The starting design was an antibody Fv directed at a SitI3 family protein from Paenibacillus.

Target sequence: MRIDETIGQLGFSIALIDTSDNPFGYESKFLSSDFKYNQSLNFRLDNDWDSIEGTKNILMVVFDIIDSTDSNFLFLHNDNECFYRVGGFLKINNEEGFWNRAEYRTFIETRDYQEMQ

Starting Fv: VH: EVQLVESGGGLVQPGGSLRLSCAASEFTVNDYLISWVRQAPGKGLEWVSVIWPDGDTNYADSVKGRFTISRDSSKNTLYLQMNSLRAEDTAVYYCARPSDVPGFEYWGQGTLVTVSS VL: DIQMTQPPSPLFASVGDRVTITCRASQSIRTELAWYQQKPGKAPKLLIYKASKLQSGVPSRFSGSGSETEFTLTISSLQPDDFATYYCQQSKKPPFTFGQGTKVEIK

Here is the predicted structure of the unmutated complex.
Amino acid sequence: MRIDETIGQLGFSIALIDTSDNPFGYESKFLSSDFKYNQSLNFRLDNDWDSIEGTKNILMVVFDIIDSTDSNFLFLHNDNECFYRVGGFLKINNEEGFWNRAEYRTFIETRDYQEMQ
Amino acid sequence: EVQLVESGGGLVQPGGSLRLSCAASEFTVNDYLISWVRQAPGKGLEWVSVIWPDGDTNYADSVKGRFTISRDSSKNTLYLQMNSLRAEDTAVYYCARPSDVPGFEYWGQGTLVTVSS
Amino acid sequence: DIQMTQPPSPLFASVGDRVTITCRASQSIRTELAWYQQKPGKAPKLLIYKASKLQSGVPSRFSGSGSETEFTLTISSLQPDDFATYYCQQSKKPPFTFGQGTKVEIK
């Protein structure tokens, strides 16, 4: 596990966790079965930063990672399942209004996505 | 290897009903989007329906209100309930899913539905 | 809905020819387009995804290009195994519509 000190300049710390031995995955409220994953990327906002700007910087990193691979993803913000990608299809969840904020919505507007119904 | 096997096709009269099955192996049916695609004899491919990992569904206009896509995780099987069948629903019906990229990599061999008096 | 149009079928060609098959979308689909090959009595086979990316196990004589509304599948040197029907499909959003198909037949 490694903490990236350069990313700390963006108002958050990051940890990468190998979860290859987890047989159960994440118990999703919205997906029909548990989300299986072999890695978890955990972000924690710096208390001294504006939370909106810190979250925006997290999303910048998250979407850079997403653009670099074909892998399946589930993104959580404080237990809100904000989006997933499965089979190359991006689907967003706006039930709690996460994407109503313009600072966050810009990250999906340049991409093909469907919204959960 | 990922496999999809359709069954349940047959001869049915107009206005009748039929339920198709798509048995999945080597993956859990709830973990991927899976589509039904049909092909009338001597004609082209027509996308029919999809079910998403979150349970959302979409339908082609030609079948909306008459067909219902569903799945049963205990049997690892996708279904297409077809009601109010018409002659133009005569086709070979395939189930298909993507790999990790957009595009349907995996197909069954199809099951024939004939709607005729 | 997004309509996918392929030119009239069939397309006649000889072994060794460079074959191009076109597909037009009624609105921009960026690069969210797949190409399939289908032979009689068989399920379709995925050749190309995201307009230009070659699926694993597909011969390198197949290539795809285009974006937005105009797309092309190219077979650089047609082989006997390539006489088949070719479909485009938009993968941007449901309904995931197919083109009408272009049958490649021997001249």
């Amino acid at each position: 596990m490694r903490i990236d000190e350069t990313i700390g300049q963006l108002g958050f710390s990051i940890a990468l966790i190998d979860t290859s031995d987890n047989p159960f995955g994440y118990e999703s409220k919205f997906l029909s079965s548990d989300f299986k994953y072999n890695q978890s990327l955990n972000f924690r906002l710096d208390n001294d930063w504006d939370s909106i700007e810190g979250t925006k910087n997290i999303l910048m990193v998250v979407f850079d990672i997403i653009d670099s691979t074909d892998s399946n993803f589930l993104f959580l913000h404080n237990d809100n399942e904000c989006f997933y990608r499965v089979g190359g299809f991006l689907k967003i969840n706006n039930e709690e209004g996460f994407w109503n904020r313009a600072e966050y919505r810009t990250f999906i507007e340049t991409r093909d996505y469907q919204e959960m119904q | 290897e990922v496999q999809l096997v359709e069954s349940g096709g047959g001869l049915v009269q107009p206005g009748g009903s039929l339920r198709l099955s798509c048995a999945a192996s080597e993956f859990t049916v709830n973990d991927y989007l899976i589509s039904w695609v049909r092909q009338a004899p001597g004609k082209g491919l027509e996308w029919v329906s999809v079910i998403w990992p979150d349970g959302d569904t979409n339908y082609a206009d030609s079948v909306k209100g008459r067909f219902t896509i569903s799945r049963d995780s205990s049997k690892n099987t996708l279904y297409l309930q077809m009601n109010s069948l018409r002659a133009e629903d005569t086709a070979v019906y395939y189930c298909a899913r993507p790999s990790d990229v957009p595009g349907f990599e995996y197909w069954g061999q199809g099951t024939l539905v004939t709607v005729s008096s | 809905d997004i309509q996918m149009t392929q030119p009239p079928s069939p397309l006649f060609a000889s072994v060794g020819d460079r074959v191009t098959i076109t597909c037009r979308a009624s609105q921009s689909i960026r690069t969210e387009l797949a190409w399939y090959q289908q032979k009689p009595g068989k399920a379709p086979k995925l050749l190309i995804y995201k307009a230009s990316k070659l699926q694993s196990g597909v011969p390198s004589r197949f290539s795809g290009s285009g974006s937005e509304t105009e797309f092309t599948l190219t077979i650089s040197s047609l082989q006997p195994d390539d006489f088949a029907t070719y479909y485009c499909q938009q993968s941007k959003k449901p309904p995931f519509t197919f083109g009408q198909g272009t049958k490649v037949e021997i001249k």

All structures and binding outcomes here were computed, and none was measured. Numbering runs sequentially along each chain, and antibody residues always carry a VH or VL label.

The Fv sat across several target strands and their neighboring loops. VH L33, VH W52, VH P102 and VL F96 gathered around target F89. In CDR-H2, VH D54 and VH D56 formed salt bridges with target K91, while the backbone of VH P53 hydrogen-bonded to target S32. CDR-H3 lay against target D70, G87 and G88, and VL R30 and VL K92 paired with target D112. Each new design was built on the running best and compared with it.

VL S91I left predicted binding unchanged. The CDR-L3 serine had only grazed target F89, whereas isoleucine packed against the ring. The added contact brought no clear benefit, and the starting design remained the running best.

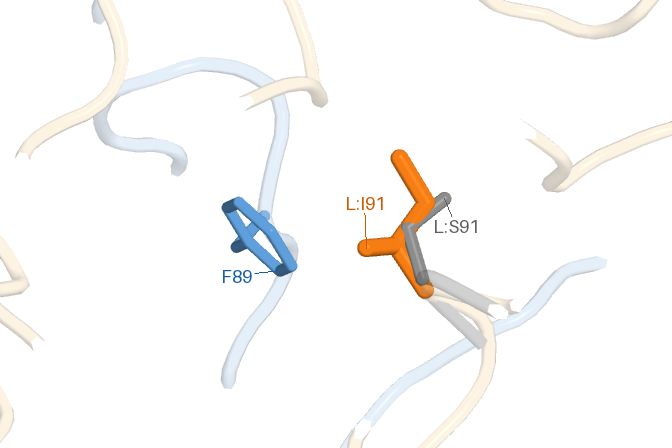
VL S91I beside target F89, with the old side chain gray, the new one orange and target residues blue. The close-ups each come from a single predicted structure, whose polar contacts are dashed; a bond that most other predictions lack is treated as absent in the text.

With VH W52E, the modelled interaction got far weaker, and no reliable pose emerged. The CDR-H2 tryptophan had rested against target F89, K91 and Q114. Glutamate might seem a partner for the lysine, but it probably could not replace that broad aromatic surface.

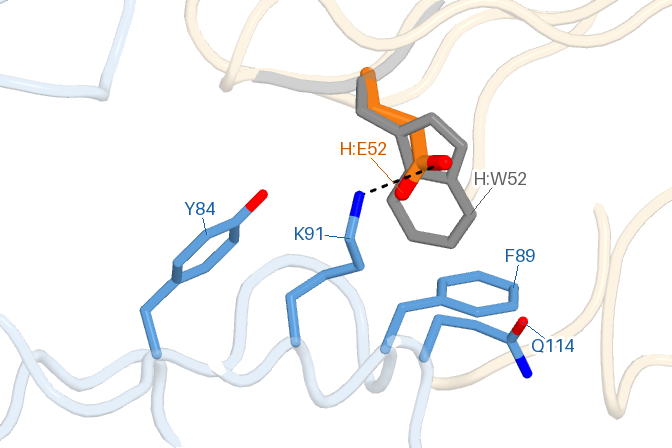
VH W52E with target Y84, F89, K91 and Q114.

VL R30F was predicted to bind worse. The CDR-L1 arginine had packed on target T110 and R111, hydrogen-bonded to the T110 backbone and formed a salt bridge with D112. Phenylalanine made no lasting contact, suggesting that this loop suits a long, charged hydrogen-bond donor.

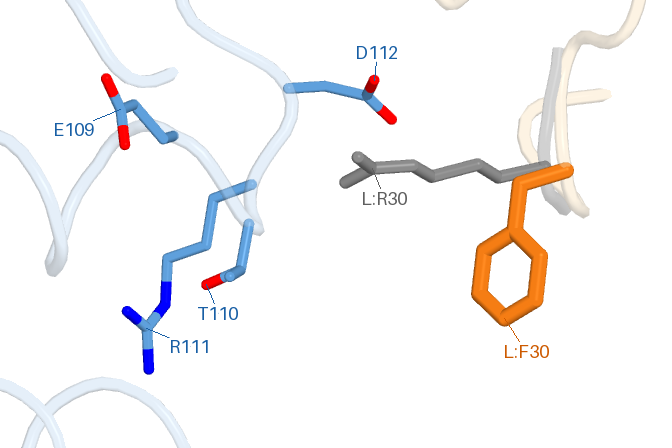
VL R30F with target E109, T110, R111 and D112.

VH D100S was predicted to be harmless, but offered no clear gain and was not kept. Serine added packing on target D70 and retained the hydrogen bond to G88. That bond joins two backbones, which may explain why the side chain mattered little.

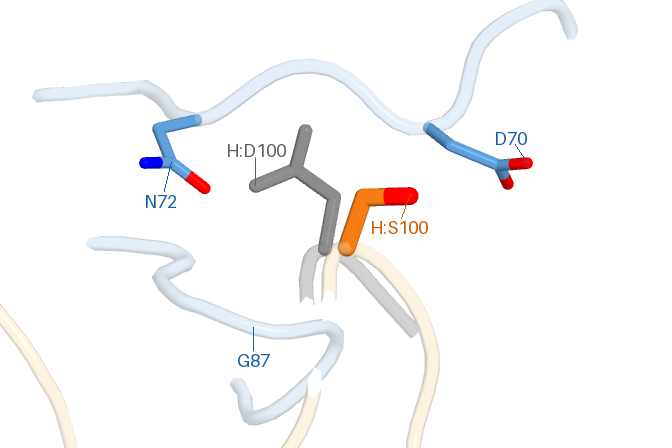
VH D100S with target D70, N72 and G87.

VL F96W improved predicted binding and became the running best. Both the old and new CDR-L3 rings packed on target F89. No new partner appeared, so the larger indole may simply have fitted that phenylalanine more fully.

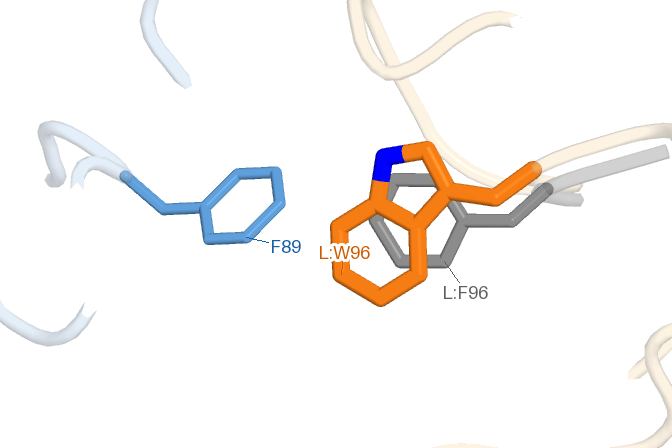
VL F96W beside target F89.

The design combining VH D31E, VH L33F and VL R30N scored below the running best. VH E31 lost the aspartate's hydrogen bond to target S33 and salt bridge with K36, and VL N30 lost the arginine's hold on target T110 through D112. VH F33 touched target G87 as well as F89, but VH P102 and VL S91 no longer packed on F89. The decline could not be assigned to any single replacement.

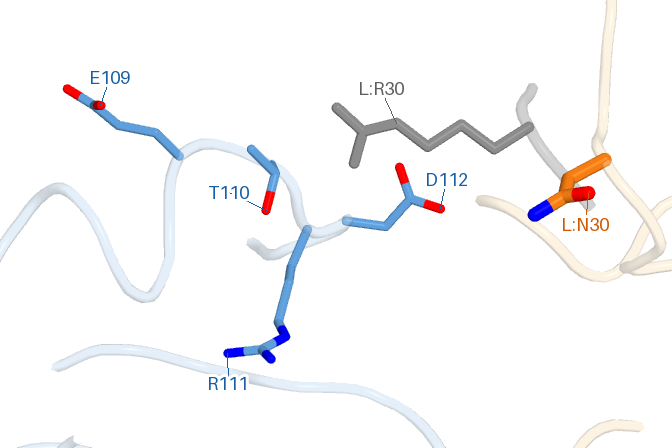
VL R30N with target E109, T110, R111 and D112.

With VL K92S, the modelled interaction got stronger, and serine was carried forward alongside VL W96. In CDR-L3, the lysine's packing and salt bridge with target D112 gave way to a hydrogen bond. Since VL R30 already supplied a positive charge there, a short polar group may have served better than a flexible lysine, which is costly to immobilize and strip of water.

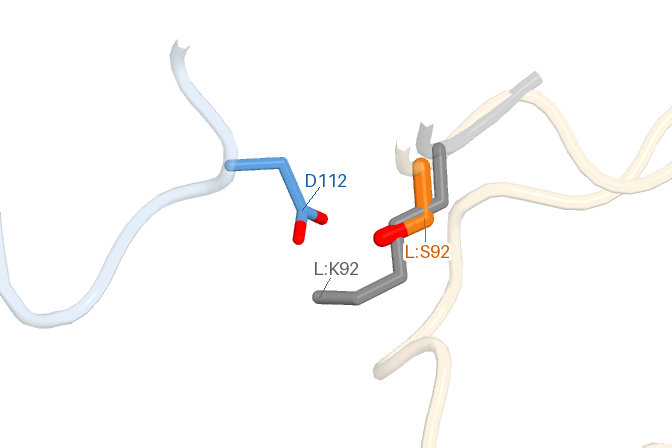
VL K92S beside target D112.

VH V101E was predicted to be harmful. Valine at this CDR-H3 position had packed on target D70. Glutamate instead brought a negative charge close to that aspartate, making repulsion the likely cause.

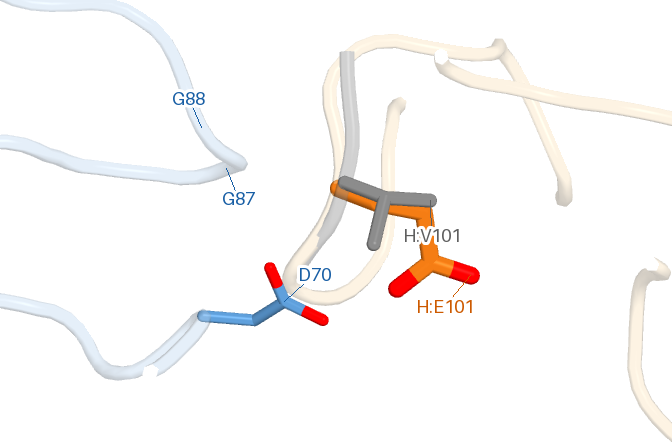
VH V101E with target D70, G87 and G88.

VH P53I reduced predicted binding and was set aside. Isoleucine preserved the backbone hydrogen bonds to target S32 and the packing on Y84 and V86, and also reached L31. Meanwhile, VH Y32 lost its contact with target V86, hinting that the two side chains competed for space.

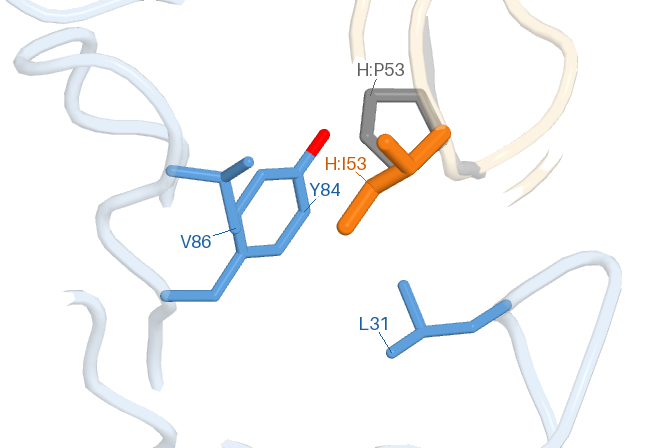
VH P53I with target L31, Y84 and V86.

Together, VH Y32I, VH P53I and VH D100N scored above the running best, and all three were carried forward. VH I53 again reached target L31, but now VH I32 also packed on V86. VH N100 kept the backbone bond to target G88, while VH D54 gained packing on K91 and M116. Because VH P53I had been unfavorable alone, its effect appeared to depend on its companions. The smaller residue at VH 32 may have made room, although removing the charge at VH 100, near target D70, could also have helped.

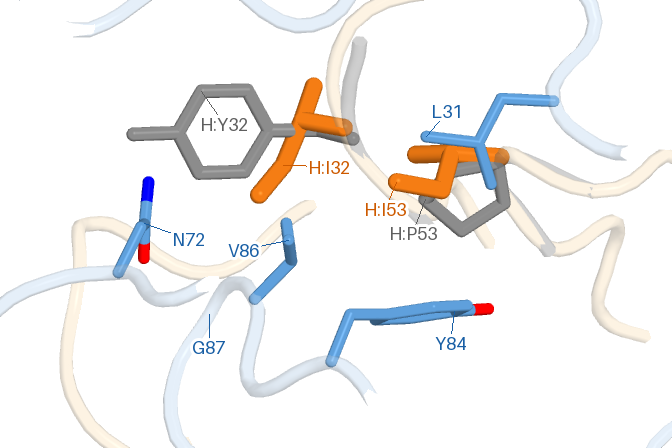
VH P53I and VH Y32I with target L31, Y84 and V86.

The combination of VH L33V, VH D54V and VH D56I was predicted to bind far worse, and the model could not place it confidently. The leucine had packed on target F89. Both aspartates had paired with target K91, with hydrogen bonds from VH D54 to Y84 and from VH D56 to the Q117 backbone. Nonpolar side chains cannot supply those bonds, though each replacement's share of the loss remained unknown.

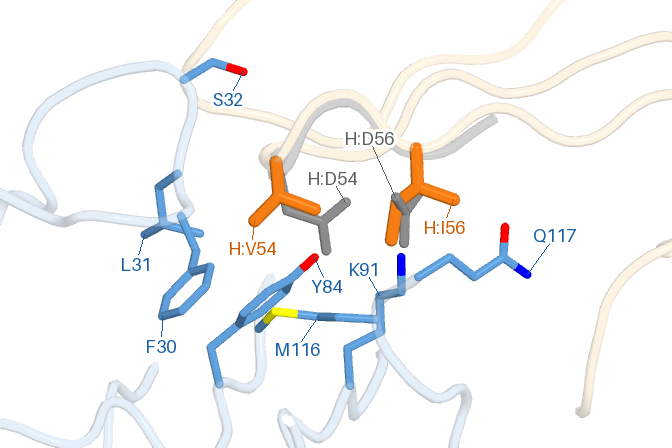
VH D54V and VH D56I, laid onto the earlier design's pose, with target Y84, K91, M116 and Q117.

VH L33F on its own scored far below the running best. In CDR-H1, phenylalanine kept the leucine's contact with target F89 and added G87. However, VH W52 lost its packing on target Q114, VH D54 its packing on K91, and VL R30 a hydrogen bond to the E109 backbone. The bulkier ring probably disturbed the fit of the surrounding interface.

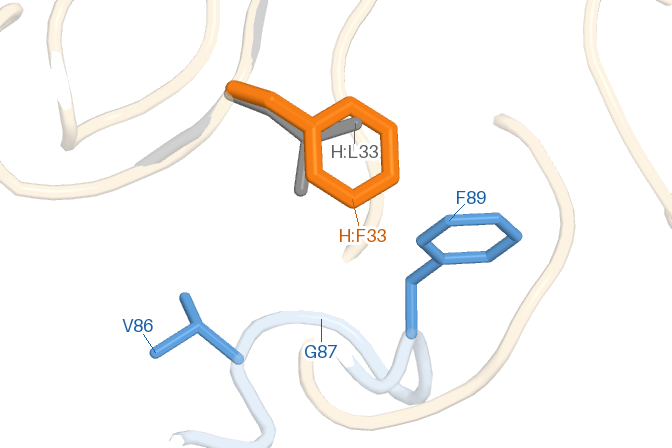
VH L33F with target V86, G87 and F89.

VH D54Y greatly reduced predicted binding. Tyrosine reached target F30 and L31 and hydrogen-bonded to E81, but gave up the aspartate's salt bridge with K91 and hydrogen bond to Y84. Next door, VH I53 lost its backbone bonds to target S32. The new contacts apparently could not compensate for that polar network.

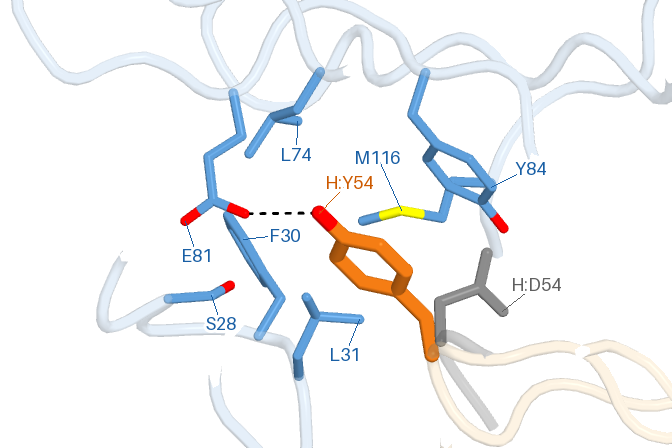
VH D54Y with target F30, L31, E81, Y84 and M116.

Predicted binding was unchanged by VH N100R, so asparagine stayed. Arginine made the same backbone hydrogen bond to target G88 and formed no salt bridge with nearby D70. As with serine earlier, this position seemed to work mainly through its backbone.

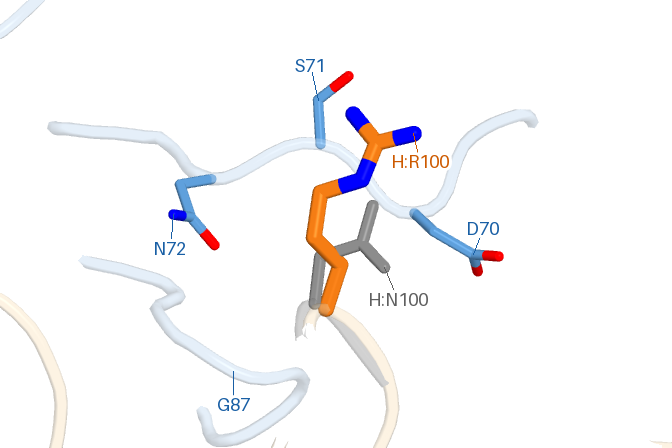
VH N100R with target D70, S71, N72 and G87.

VH L33G made the modelled interaction weaker. Without a side chain, the position lost its packing on target F89. Taken with the phenylalanine result, this suggested a space sized for leucine, which glycine left empty and an aromatic ring overfilled.

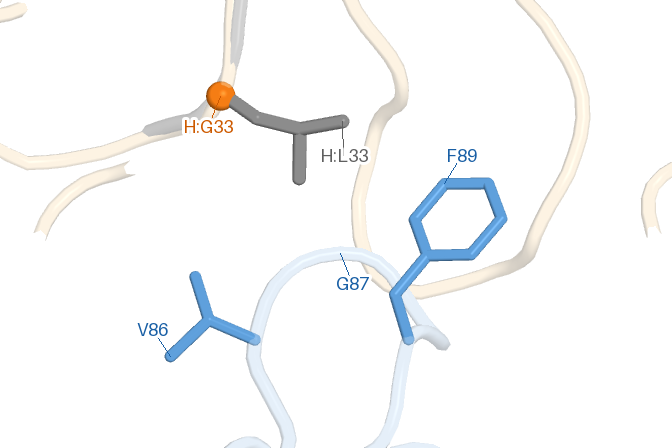
VH L33G with target V86, G87 and F89.

VL I29V scored level with the running best and was not adopted. Both side chains only brushed target D112, so trimming this CDR-L1 residue changed little at the interface.

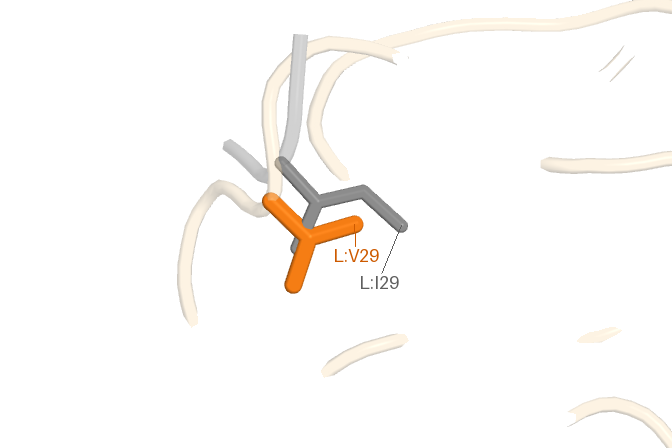
VL I29V, with no target residue close enough to be drawn.

VH I32V, VH S99Y and VL S91N were jointly predicted to be harmful. VH V32 lost the isoleucine's packing on target V86. Like the serines before them, VH Y99 only skimmed target G87 and VL N91 packed on F89. Elsewhere, VH N100 lost its backbone bond to target G88 and VH V101 its contact with D70. CDR-H3 may have shifted, but the responsible replacement was not isolated.

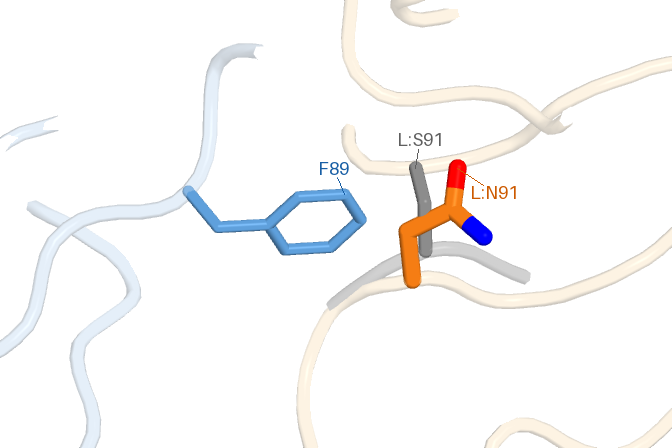
VL S91N beside target F89.

The best design overall carried VH Y32I, VH P53I, VH D100N, VL K92S and VL F96W. It was predicted to bind far better than the starting Fv, with a confidently modelled interface.

Final Fv: VH: EVQLVESGGGLVQPGGSLRLSCAASEFTVNDILISWVRQAPGKGLEWVSVIWIDGDTNYADSVKGRFTISRDSSKNTLYLQMNSLRAEDTAVYYCARPSNVPGFEYWGQGTLVTVSS VL: DIQMTQPPSPLFASVGDRVTITCRASQSIRTELAWYQQKPGKAPKLLIYKASKLQSGVPSRFSGSGSETEFTLTISSLQPDDFATYYCQQSSKPPWTFGQGTKVEIK

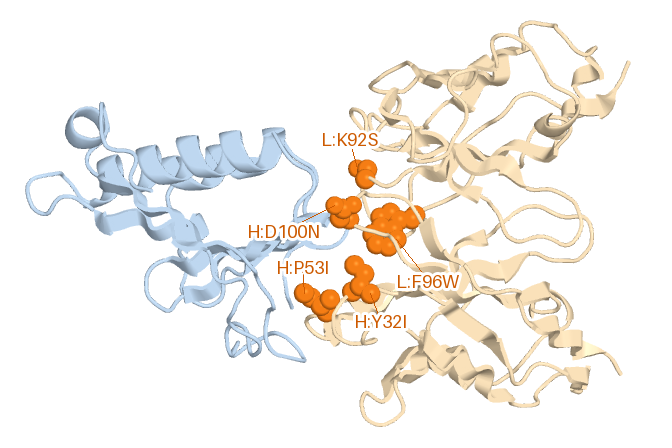
The final complex, with the target pale blue, the binder pale orange and side chains that differ from the start as orange spheres.

The predictions favored a close-fitting hydrophobic cluster around target F89, with tryptophans at VH 52 and VL 96 and leucine at VH 33. Beside it, they favored isoleucines at VH 32 and VH 53 against target L31, Y84 and V86, a pair that helped as part of a combination with VH N100. Around this core, the preferred contacts were polar: aspartates at VH 54 and VH 56 for target K91, and arginine at VL 30 with serine at VL 92 for target D112. Backbone hydrogen bonds to target S32 and G88 also appeared worth preserving, while the side chain at VH 100 could vary.

The predictions argued against an acid in place of VH W52 or of VH V101 near target D70, against an aromatic ring or glycine at VH 33, and against trading the charges at VH 54 and VL 30 for aromatic bulk. On this target, extra contacts at one position were a poor guide to predicted binding when neighboring residues lost theirs.